# Substitutions in a minibinder against Marseilleviridae DNMP kinase

The target is DNMP kinase from Marseilleviridae: MRVAFGPFMRSGKDTACLFLQKEYGGKILSFSWLLYKACNQLQETLGIPVEKDRNLLLQVGAYAKEKDPLVFVKQVREQIELNREGNIFVSDVRRKEEADMLKTQGFILIKILRDVPREYSEMEEKASALDVWDIVLDNNGTLQDFEESLKLILSR

The starting minibinder is: SAQEEENARLRKIYKAEGRELLAEARRLPAAGDPETEGNLFNLESALEEFIEGYEDPGDMEDLLALYRAHIDQ

This is the structural model for those sequences.
Amino acid sequence: MRVAFGPFMRSGKDTACLFLQKEYGGKILSFSWLLYKACNQLQETLGIPVEKDRNLLLQVGAYAKEKDPLVFVKQVREQIELNREGNIFVSDVRRKEEADMLKTQGFILIKILRDVPREYSEMEEKASALDVWDIVLDNNGTLQDFEESLKLILSR
Amino acid sequence: SAQEEENARLRKIYKAEGRELLAEARRLPAAGDPETEGNLFNLESALEEFIEGYEDPGDMEDLLALYRAHIDQ
Repeated sequence: MRVAFGPFMRSGKDTACLFLQKEYGGKILSFSWLLYKACNQLQETLGIPVEKDRNLLLQVGAYAKEKDPLVFVKQVREQIELNREGNIFVSDVRRKEEADMLKTQGFILIKILRDVPREYSEMEEKASALDVWDIVLDNNGTLQDFEESLKLILSR
Repeated sequence: SAQEEENARLRKIYKAEGRELLAEARRLPAAGDPETEGNLFNLESALEEFIEGYEDPGDMEDLLALYRAHIDQ
């Protein structure tokens, strides 16, 4: 089974992937993982504390996309191609190029909506408006409600 | 009410447990294996989501059990 979640922070998308991995086995992939890894390695190499740095993420991300606009998409595609037989869950779909690649790989794209306080993100709102989401899942019930909804989707 | 006060007490306890789990996950060695690094990355993201994003003590207790299971891997 191949399922991807997005676009909103604090929607439960990471929890969904952990639950599905525990329930069914498989791999969790993330489009953002390579950027965080690159920033962590930069901090380590320079001898500065390894920590989340929003400005560093923006600058390194911009540089990487200038050199290869699809660099973060390609790393996920490569991992998908290496794992053709297992379940794969993607936790952070937030761009059209990410969604388009996943659809060519047979993924079901699920938008999770949750009514929680969060900072406005133009990226997340633009991603939410894309015509790419196969299912819209409401996560405003209990955790059990959320888990049962996820099981129903995957029992298809 | 007494239930609301108990819920507030439990939320405080469970958020503290979440912060401890996040610190533990950050201390786990990164072996350079993309799968292991990816799993830790996603667990950390879920724990950050947990600390600020949940209010029901029953849900929080169940989520903490899920996160502990992933750390033990």

All structures and binding effects described here are model predictions, not experimental findings.

## Threonine in place of Asn39

The starting design is the first incumbent, the design to beat. Its Asn39, in helix 2, hydrogen-bonds to target Gln21. Consider threonine here, which is predicted to improve binding.

Thr39 keeps the hydrogen bond and also rests against Gln21, while binder Leu43 gains contact with target Leu18. Threonine's methyl group probably adds packing while its hydroxyl serves the polar partner. This mutant becomes the incumbent.

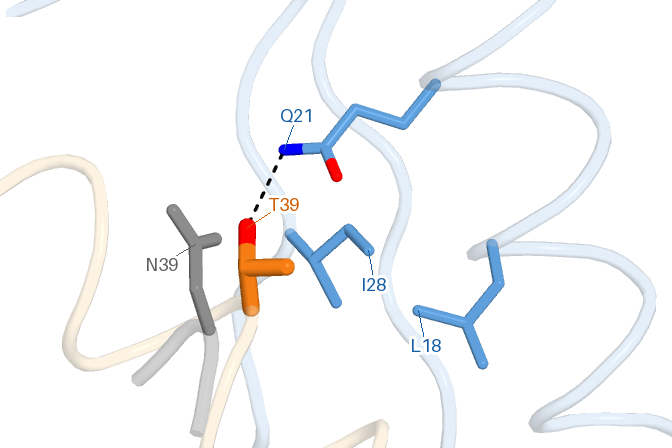
Threonine (orange) in place of binder Asn39 (gray), with target Leu18, Gln21 and Ile28 (blue). Throughout, dashed lines are the polar contacts of just the one model drawn; the description keeps to bonds found in a majority of the models.

## Glutamine in place of Asn42

Binder Asn42, in helix 2, lies against target Asp14 and Ile28 and hydrogen-bonds to Ser91 and the Asp14 backbone. Should glutamine replace it, recognition of the target is expected to deteriorate sharply.

Gln42 keeps the Ser91 bond and reaches target Leu18, but loses the backbone bond. The extra methylene may make the side chain too long for this site. The incumbent stays.

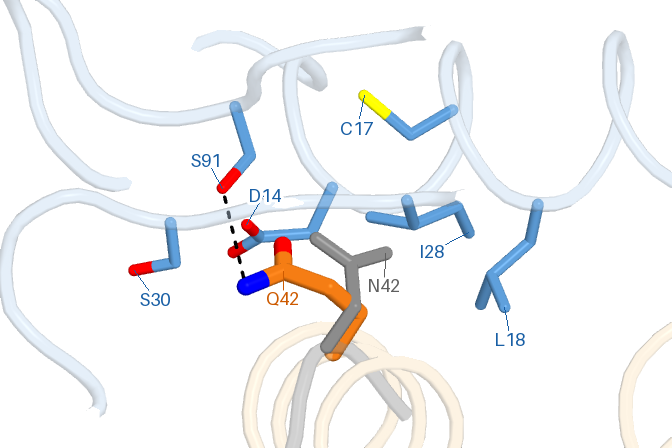
Glutamine in place of Asn42, with target Asp14, Leu18, Ile28 and Ser91.

## Threonine in place of Asn42

This mutant exchanges the same asparagine, bonded to target Asp14 and Ser91, for a short, branched residue. With threonine in place, the binder appears in the model to outbind the incumbent.

Thr42 gives up both hydrogen bonds and nestles among target Asp14, Leu18 and Ile28. Elsewhere, binder Glu35 gains a hydrogen bond to target Asn83. A compact residue seems to fit without those two bonds, though the source of the gain is uncertain. Thr42 is carried forward.

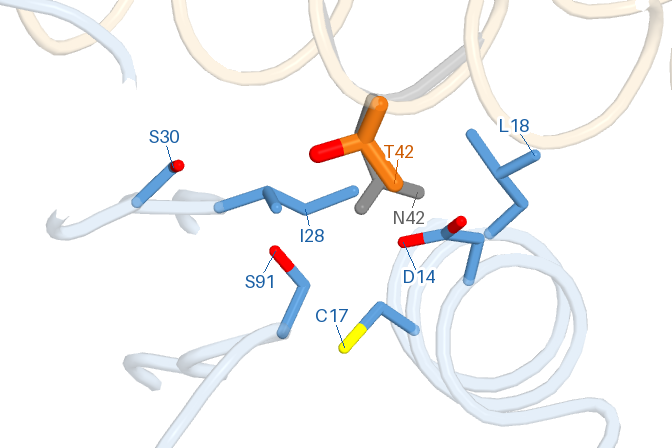
Threonine in place of Asn42, with target Asp14, Leu18, Ile28 and Ser91.

## Methionine in place of Tyr67, glutamine in place of Ala69

In binder helix 3, Tyr67 hydrogen-bonds to target Thr15 and leans on Leu18, while Ala69 touches target Lys22. With methionine and glutamine in their respective places, the direction of predicted binding is steeply downward.

Gln69 still touches Lys22, but Met67 makes no lasting target contact. Losing the aromatic ring is a plausible cause, although the paired substitutions cannot be judged separately. Neither is kept.

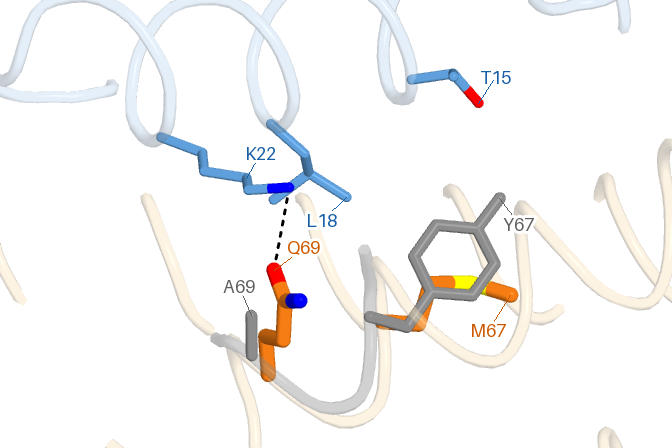
Methionine in place of Tyr67 and glutamine in place of Ala69, with target Thr15, Leu18 and Lys22.

## Tryptophan in place of Glu48

Binder Glu48, in helix 2, only grazes target Lys52. Computationally, the mutant carrying tryptophan here binds favorably compared with the incumbent.

Trp48 finds no consistent partner, so its own contacts do not explain the gain. Nearby, binder Glu55 forms a salt bridge with target Arg114 as binder Gly53 and Tyr54 release it. Binder Glu52 also loses its backbone bond to target Arg10. This mutant becomes the incumbent.

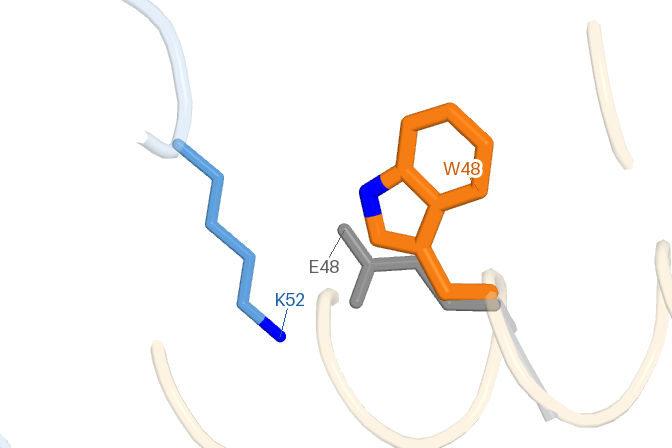
Tryptophan in place of Glu48, with target Lys52.

## Arginine in place of Ser45

Binder Ser45, in helix 2, hydrogen-bonds to target Asp14. In a word, the predicted effect of arginine here is neutral.

Arg45 forms salt bridges with target Asp14 and Asp92 and a hydrogen bond with Ser91, but also approaches the target's positive Lys13 and Arg94. Repulsion may cancel the attraction in this patch of mixed charge. Ser45 stays.

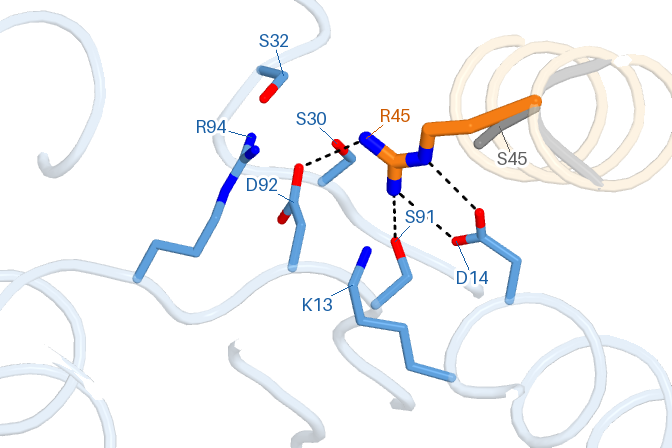
Arginine in place of Ser45, with target Lys13, Asp14, Ser91, Asp92 and Arg94.

## Aspartate in place of Glu49

Binder Glu49, in helix 2, lies along target Arg10, shares hydrogen bonds with it through backbone atoms, and sits near the like charge of target Asp14. Consider aspartate, which is predicted to leave binding about where it is.

Asp49 loses the hydrogen bonds but still touches Arg10 and remains near Asp14. Those bonds may contribute little overall. The incumbent keeps Glu49.

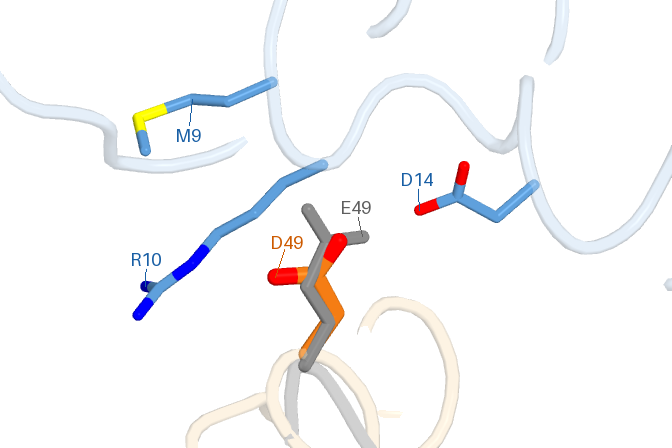
Aspartate in place of Glu49, with target Met9, Arg10 and Asp14.

## Leucine in place of His70

Binder His70, in helix 3, rests on target Leu18 and Gln21, hydrogen-bonding to Gln21 and the Leu18 backbone. Should leucine take its place, modelled recognition will deteriorate greatly.

Leu70 retains only the packing against Leu18, and binder Leu66 loses touch with that residue. The site probably needs hydrogen bonds that a hydrocarbon side chain cannot supply. His70 is retained.

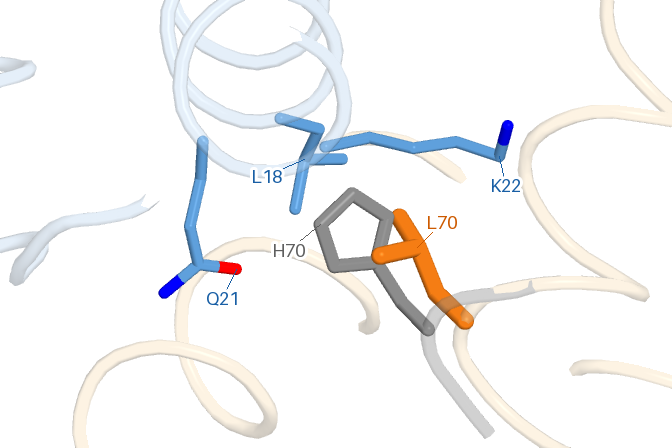
Leucine in place of His70, with target Leu18, Gln21 and Lys22.

## Tyrosine in place of Leu43

Binder Leu43, in helix 2, makes a hydrophobic contact with target Leu18. With tyrosine in place, the binder is predicted to underperform the incumbent by a wide margin.

Tyr43 still meets Leu18, but binder Thr42 no longer does. The binder also loses the Thr39 hydrogen bond to target Gln21 and the Glu55 salt bridge. Despite new contacts farther along helix 2, the bulky ring may disturb how the helix sits. The substitution is dropped.

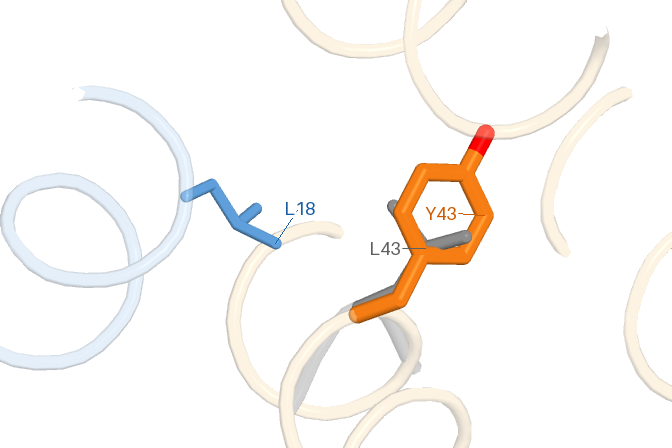
Tyrosine in place of Leu43, with target Leu18.

## Valine in place of Glu55, methionine in place of Leu63

Glu55, in a binder loop, pairs with target Arg114, while Leu63 in binder helix 3 touches target Leu143. For valine at 55 together with methionine at 63, computed binding points sharply downward.

Val55 scarcely reaches Arg114, whereas Met63 maintains the Leu143 contact. The lost salt bridge may be responsible, but a poorer fit of methionine cannot be excluded. The incumbent stands.

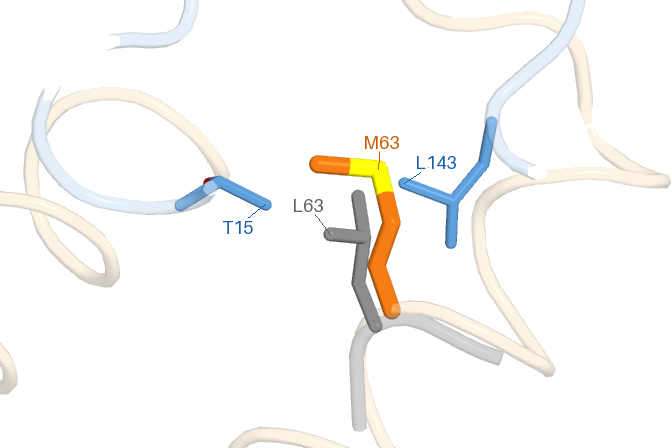
Methionine in place of Leu63, with target Thr15 and Leu143.

## Aspartate in place of Glu35, methionine in place of Thr42

Binder loop residue Glu35 forms a salt bridge with target Lys27, and Thr42 sits among target Asp14, Leu18 and Ile28. Computationally, the mutant with aspartate at 35 and methionine at 42 binds much less favorably than the incumbent.

Asp35 preserves the bridge, and Met42 additionally reaches target Cys17 and Ser91. However, binder Leu43 leaves target Leu18 and binder Glu55 loses its salt bridge. Crowding by methionine is plausible, though this pair does not isolate it. Both are discarded.

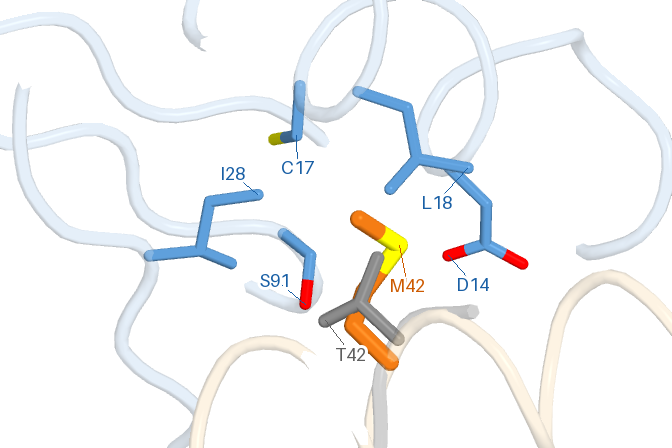
Methionine in place of Thr42, with target Asp14, Cys17, Leu18, Ile28 and Ser91.

## Histidine in place of Asp59

Binder Asp59, in helix 3, touches target Thr142 and Leu143 and hydrogen-bonds to the Leu143 backbone. Summed up in a word, predicted binding with histidine here is worse.

His59 keeps both interactions with Leu143 but loses Thr142. A small, negative carboxylate probably suits this spot at the start of a target helix, where backbone amides tend to be exposed. Asp59 stays.

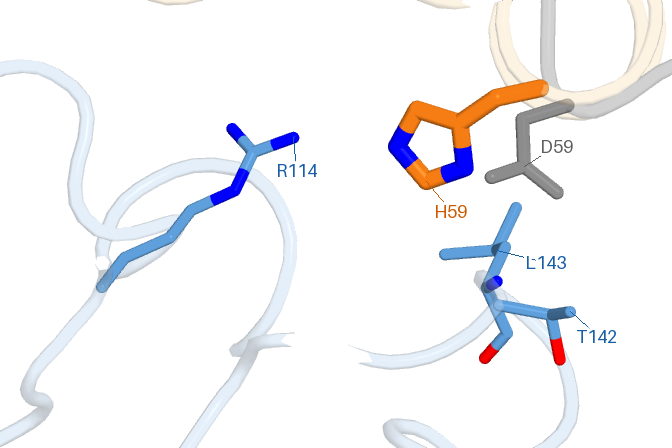
Histidine in place of Asp59, with target Arg114, Thr142 and Leu143.

## Asparagine in place of Thr42

Binder Thr42 contacts target Asp14, Leu18 and Ile28 without hydrogen bonds. Consider a return to asparagine, which leaves modelled binding essentially unchanged.

Asn42 trades the Leu18 contact for bonds to target Ser91 and the Asp14 backbone. Threonine's earlier advantage does not show in this binder, which now carries Trp48, so it may depend on context. Both compact residues appear to fit, and Thr42 remains.

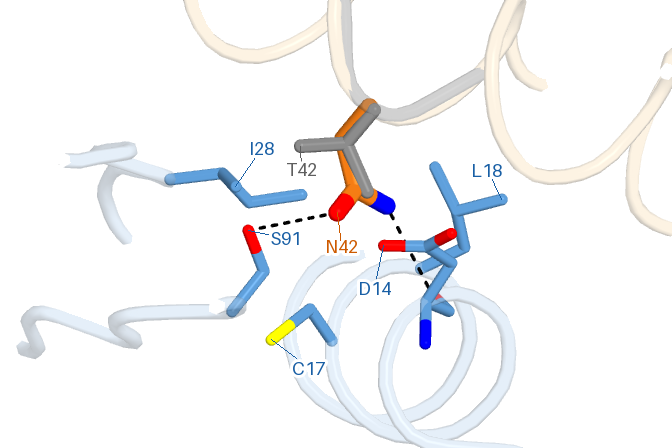
Asparagine in place of Thr42, with target Asp14, Leu18, Ile28 and Ser91.

## Alanine in place of Gly53

Gly53, in the binder loop after helix 2, just brushes target Arg10. Should alanine be substituted, recognition is predicted to deteriorate severely.

Ala53 presses against Arg10 and its backbone bonds to target Arg114, but binder Glu55 loses its salt bridge to that residue. Glycine allows backbone angles that alanine disfavors, so the methyl may force a less useful loop shape. The incumbent keeps glycine.

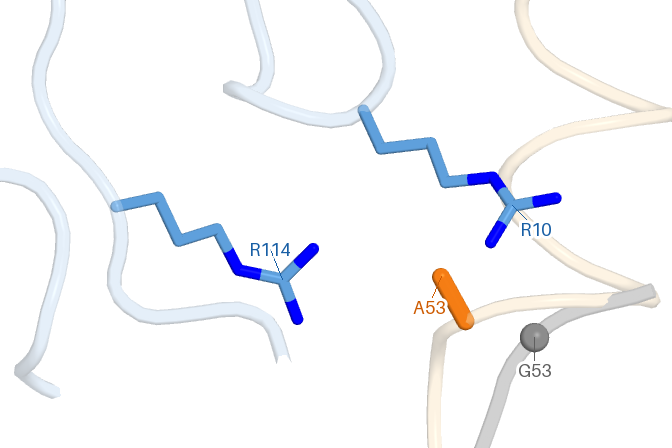
Alanine in place of Gly53, with target Arg10 and Arg114.

## Histidine in place of Thr42

This substitution puts a ring where binder Thr42 meets target Asp14, Leu18 and Ile28. With histidine in place, the binder appears to fall far short of the incumbent in predicted binding.

His42 touches target Ile28 and Ser30 and bonds to Ser91, abandoning Asp14 and Leu18. Neighboring binder Phe41 loses contact with target Ser32. As with glutamine, the side chain seems too large, and it is not kept.

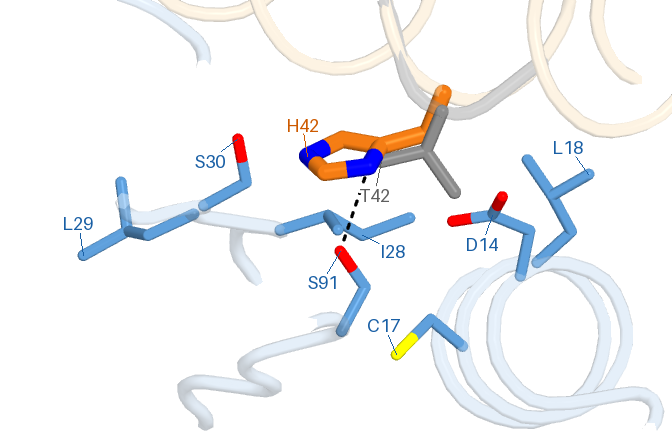
Histidine in place of Thr42, with target Asp14, Leu18, Ile28, Ser30 and Ser91.

## Glutamate in place of Trp48, aspartate in place of Tyr54

Binder Trp48 has no stable target partner, and Tyr54 in the following loop only skims target Arg10. With glutamate restored at 48 and aspartate at 54, the direction of predicted binding is upward.

Neither new residue holds a target contact, so the contacts leave the gain unexplained. Added negative charge might suit the target's nearby basic residues, but neither substitution can be credited alone. Both enter the incumbent.

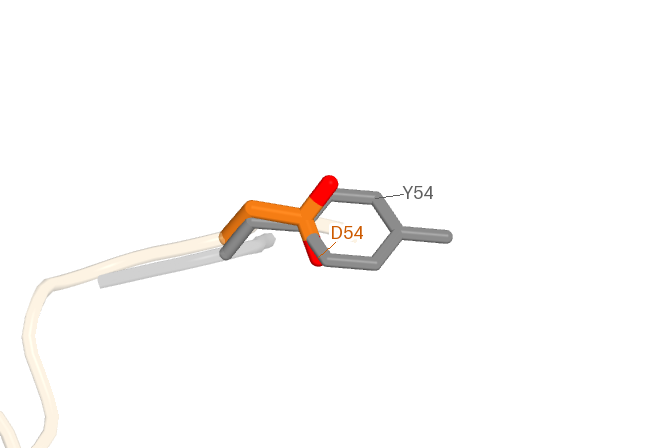
Aspartate in place of Tyr54, with no target residue near enough to be drawn.

## Methionine in place of Pro29, phenylalanine in place of Tyr67

Binder Pro29, in helix 1, makes no persistent target contact, and Tyr67 now touches only target Leu18. Computationally, the mutant carrying methionine at 29 and phenylalanine at 67 binds more favorably than the incumbent.

Met29 reaches target Trp33, and Phe67 keeps a ring on Leu18. Binder Glu37 and Glu48 gain salt bridges with target Lys37 and Lys52, respectively, while binder Pro34 leaves target Trp33 and Gln79. The new packing and charge pairs may both help, though each substitution's share is unknown. Both are carried forward.

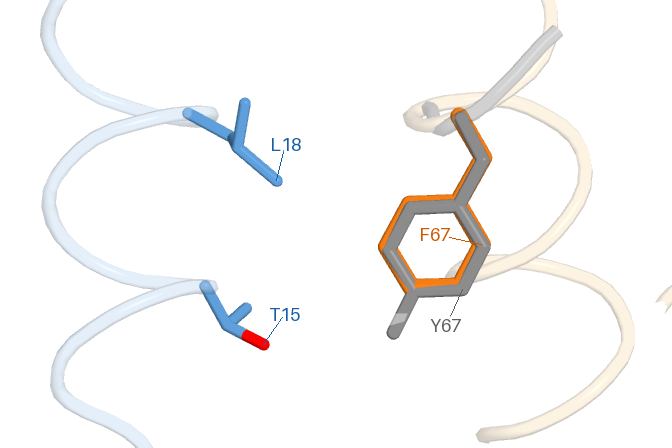
Phenylalanine in place of Tyr67, with target Thr15 and Leu18.

## Valine in place of Thr42

Binder Thr42 still sits against target Asp14, Leu18 and Ile28, and valine offers a similar shape with a methyl instead of the hydroxyl. In a word, the prediction is neutral.

Val42 touches the same residues, although target Trp33 loses its contact with binder Met29 and its hydrogen bond with binder Glu37. Size seems to matter more here than the hydroxyl. The incumbent keeps threonine.

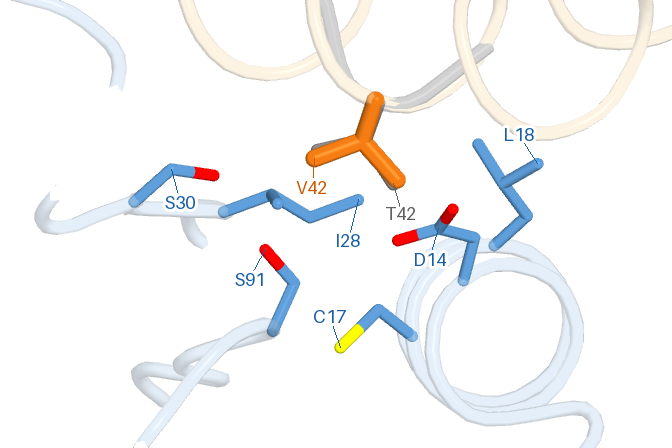
Valine in place of Thr42, with target Asp14, Leu18 and Ile28.

## Phenylalanine in place of Leu43

Binder Leu43 lies against target Leu18. Consider phenylalanine here, which is predicted to weaken binding greatly.

Phe43 keeps that contact, but packing is lost between binder Met29, Thr39 and Leu63 and target Trp33, Gln21 and Thr15, respectively. Since tyrosine fares similarly, aromatic bulk is the likely problem. Leu43 stays.

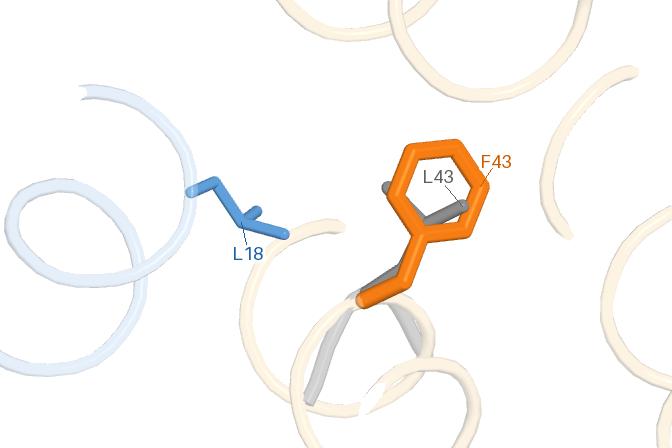
Phenylalanine in place of Leu43, with target Leu18.

## The resulting design and what the target wants

The best design carries Met29, Thr39, Thr42, Asp54 and Phe67, with Glu48 back as it began. It is predicted to bind far better than the starting design, and its interface is modelled with confidence.

Its sequence is: SAQEEENARLRKIYKAEGRELLAEARRLMAAGDPETEGTLFTLESALEEFIEGDEDPGDMEDLLALFRAHIDQ

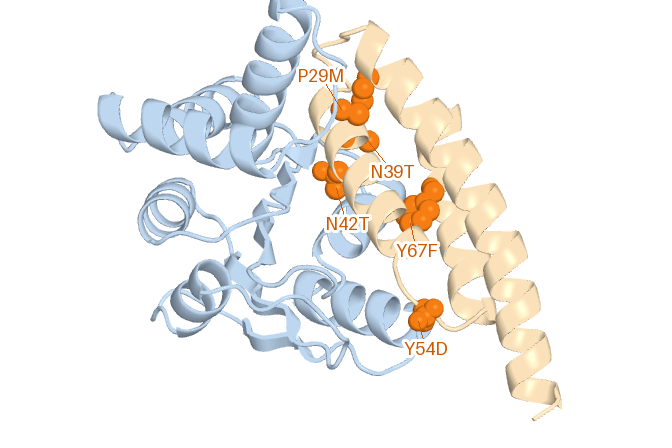
The whole final complex, with the target pale blue, the binder pale orange and the side chains that differ from the start as orange spheres.

The predictions favor a closely fitted cluster around target Leu18, formed by binder Thr42, Leu43, Leu66, Phe67 and His70. Position 42 suits a compact residue such as threonine, valine or asparagine, and position 43 prefers leucine to an aromatic ring. A ring does appear to suit 67, although that evidence comes from paired substitutions. Beside target Gln21, the favored residues both pack and hydrogen-bond, as Thr39 and His70 do.

Around this cluster, the best model covers target Trp33 with binder Met29, Glu37 and the unvaried Phe41, and meets target Leu143 with binder Asp59 and Leu63. Binder glutamates at 37, 48 and 55 pair with target Lys37, Lys52 and Arg114, and glycine is favored at loop position 53.

The predictions argue against long or bulky residues at 42, aromatics at 43, alanine at 53, histidine at 59 and leucine at 70. They also suggest protecting the Glu55 salt bridge, which is missing from several of the poorest mutants. Extra contacts alone are an unreliable guide, and the models tend to favor side chains that fit without displacing their neighbors.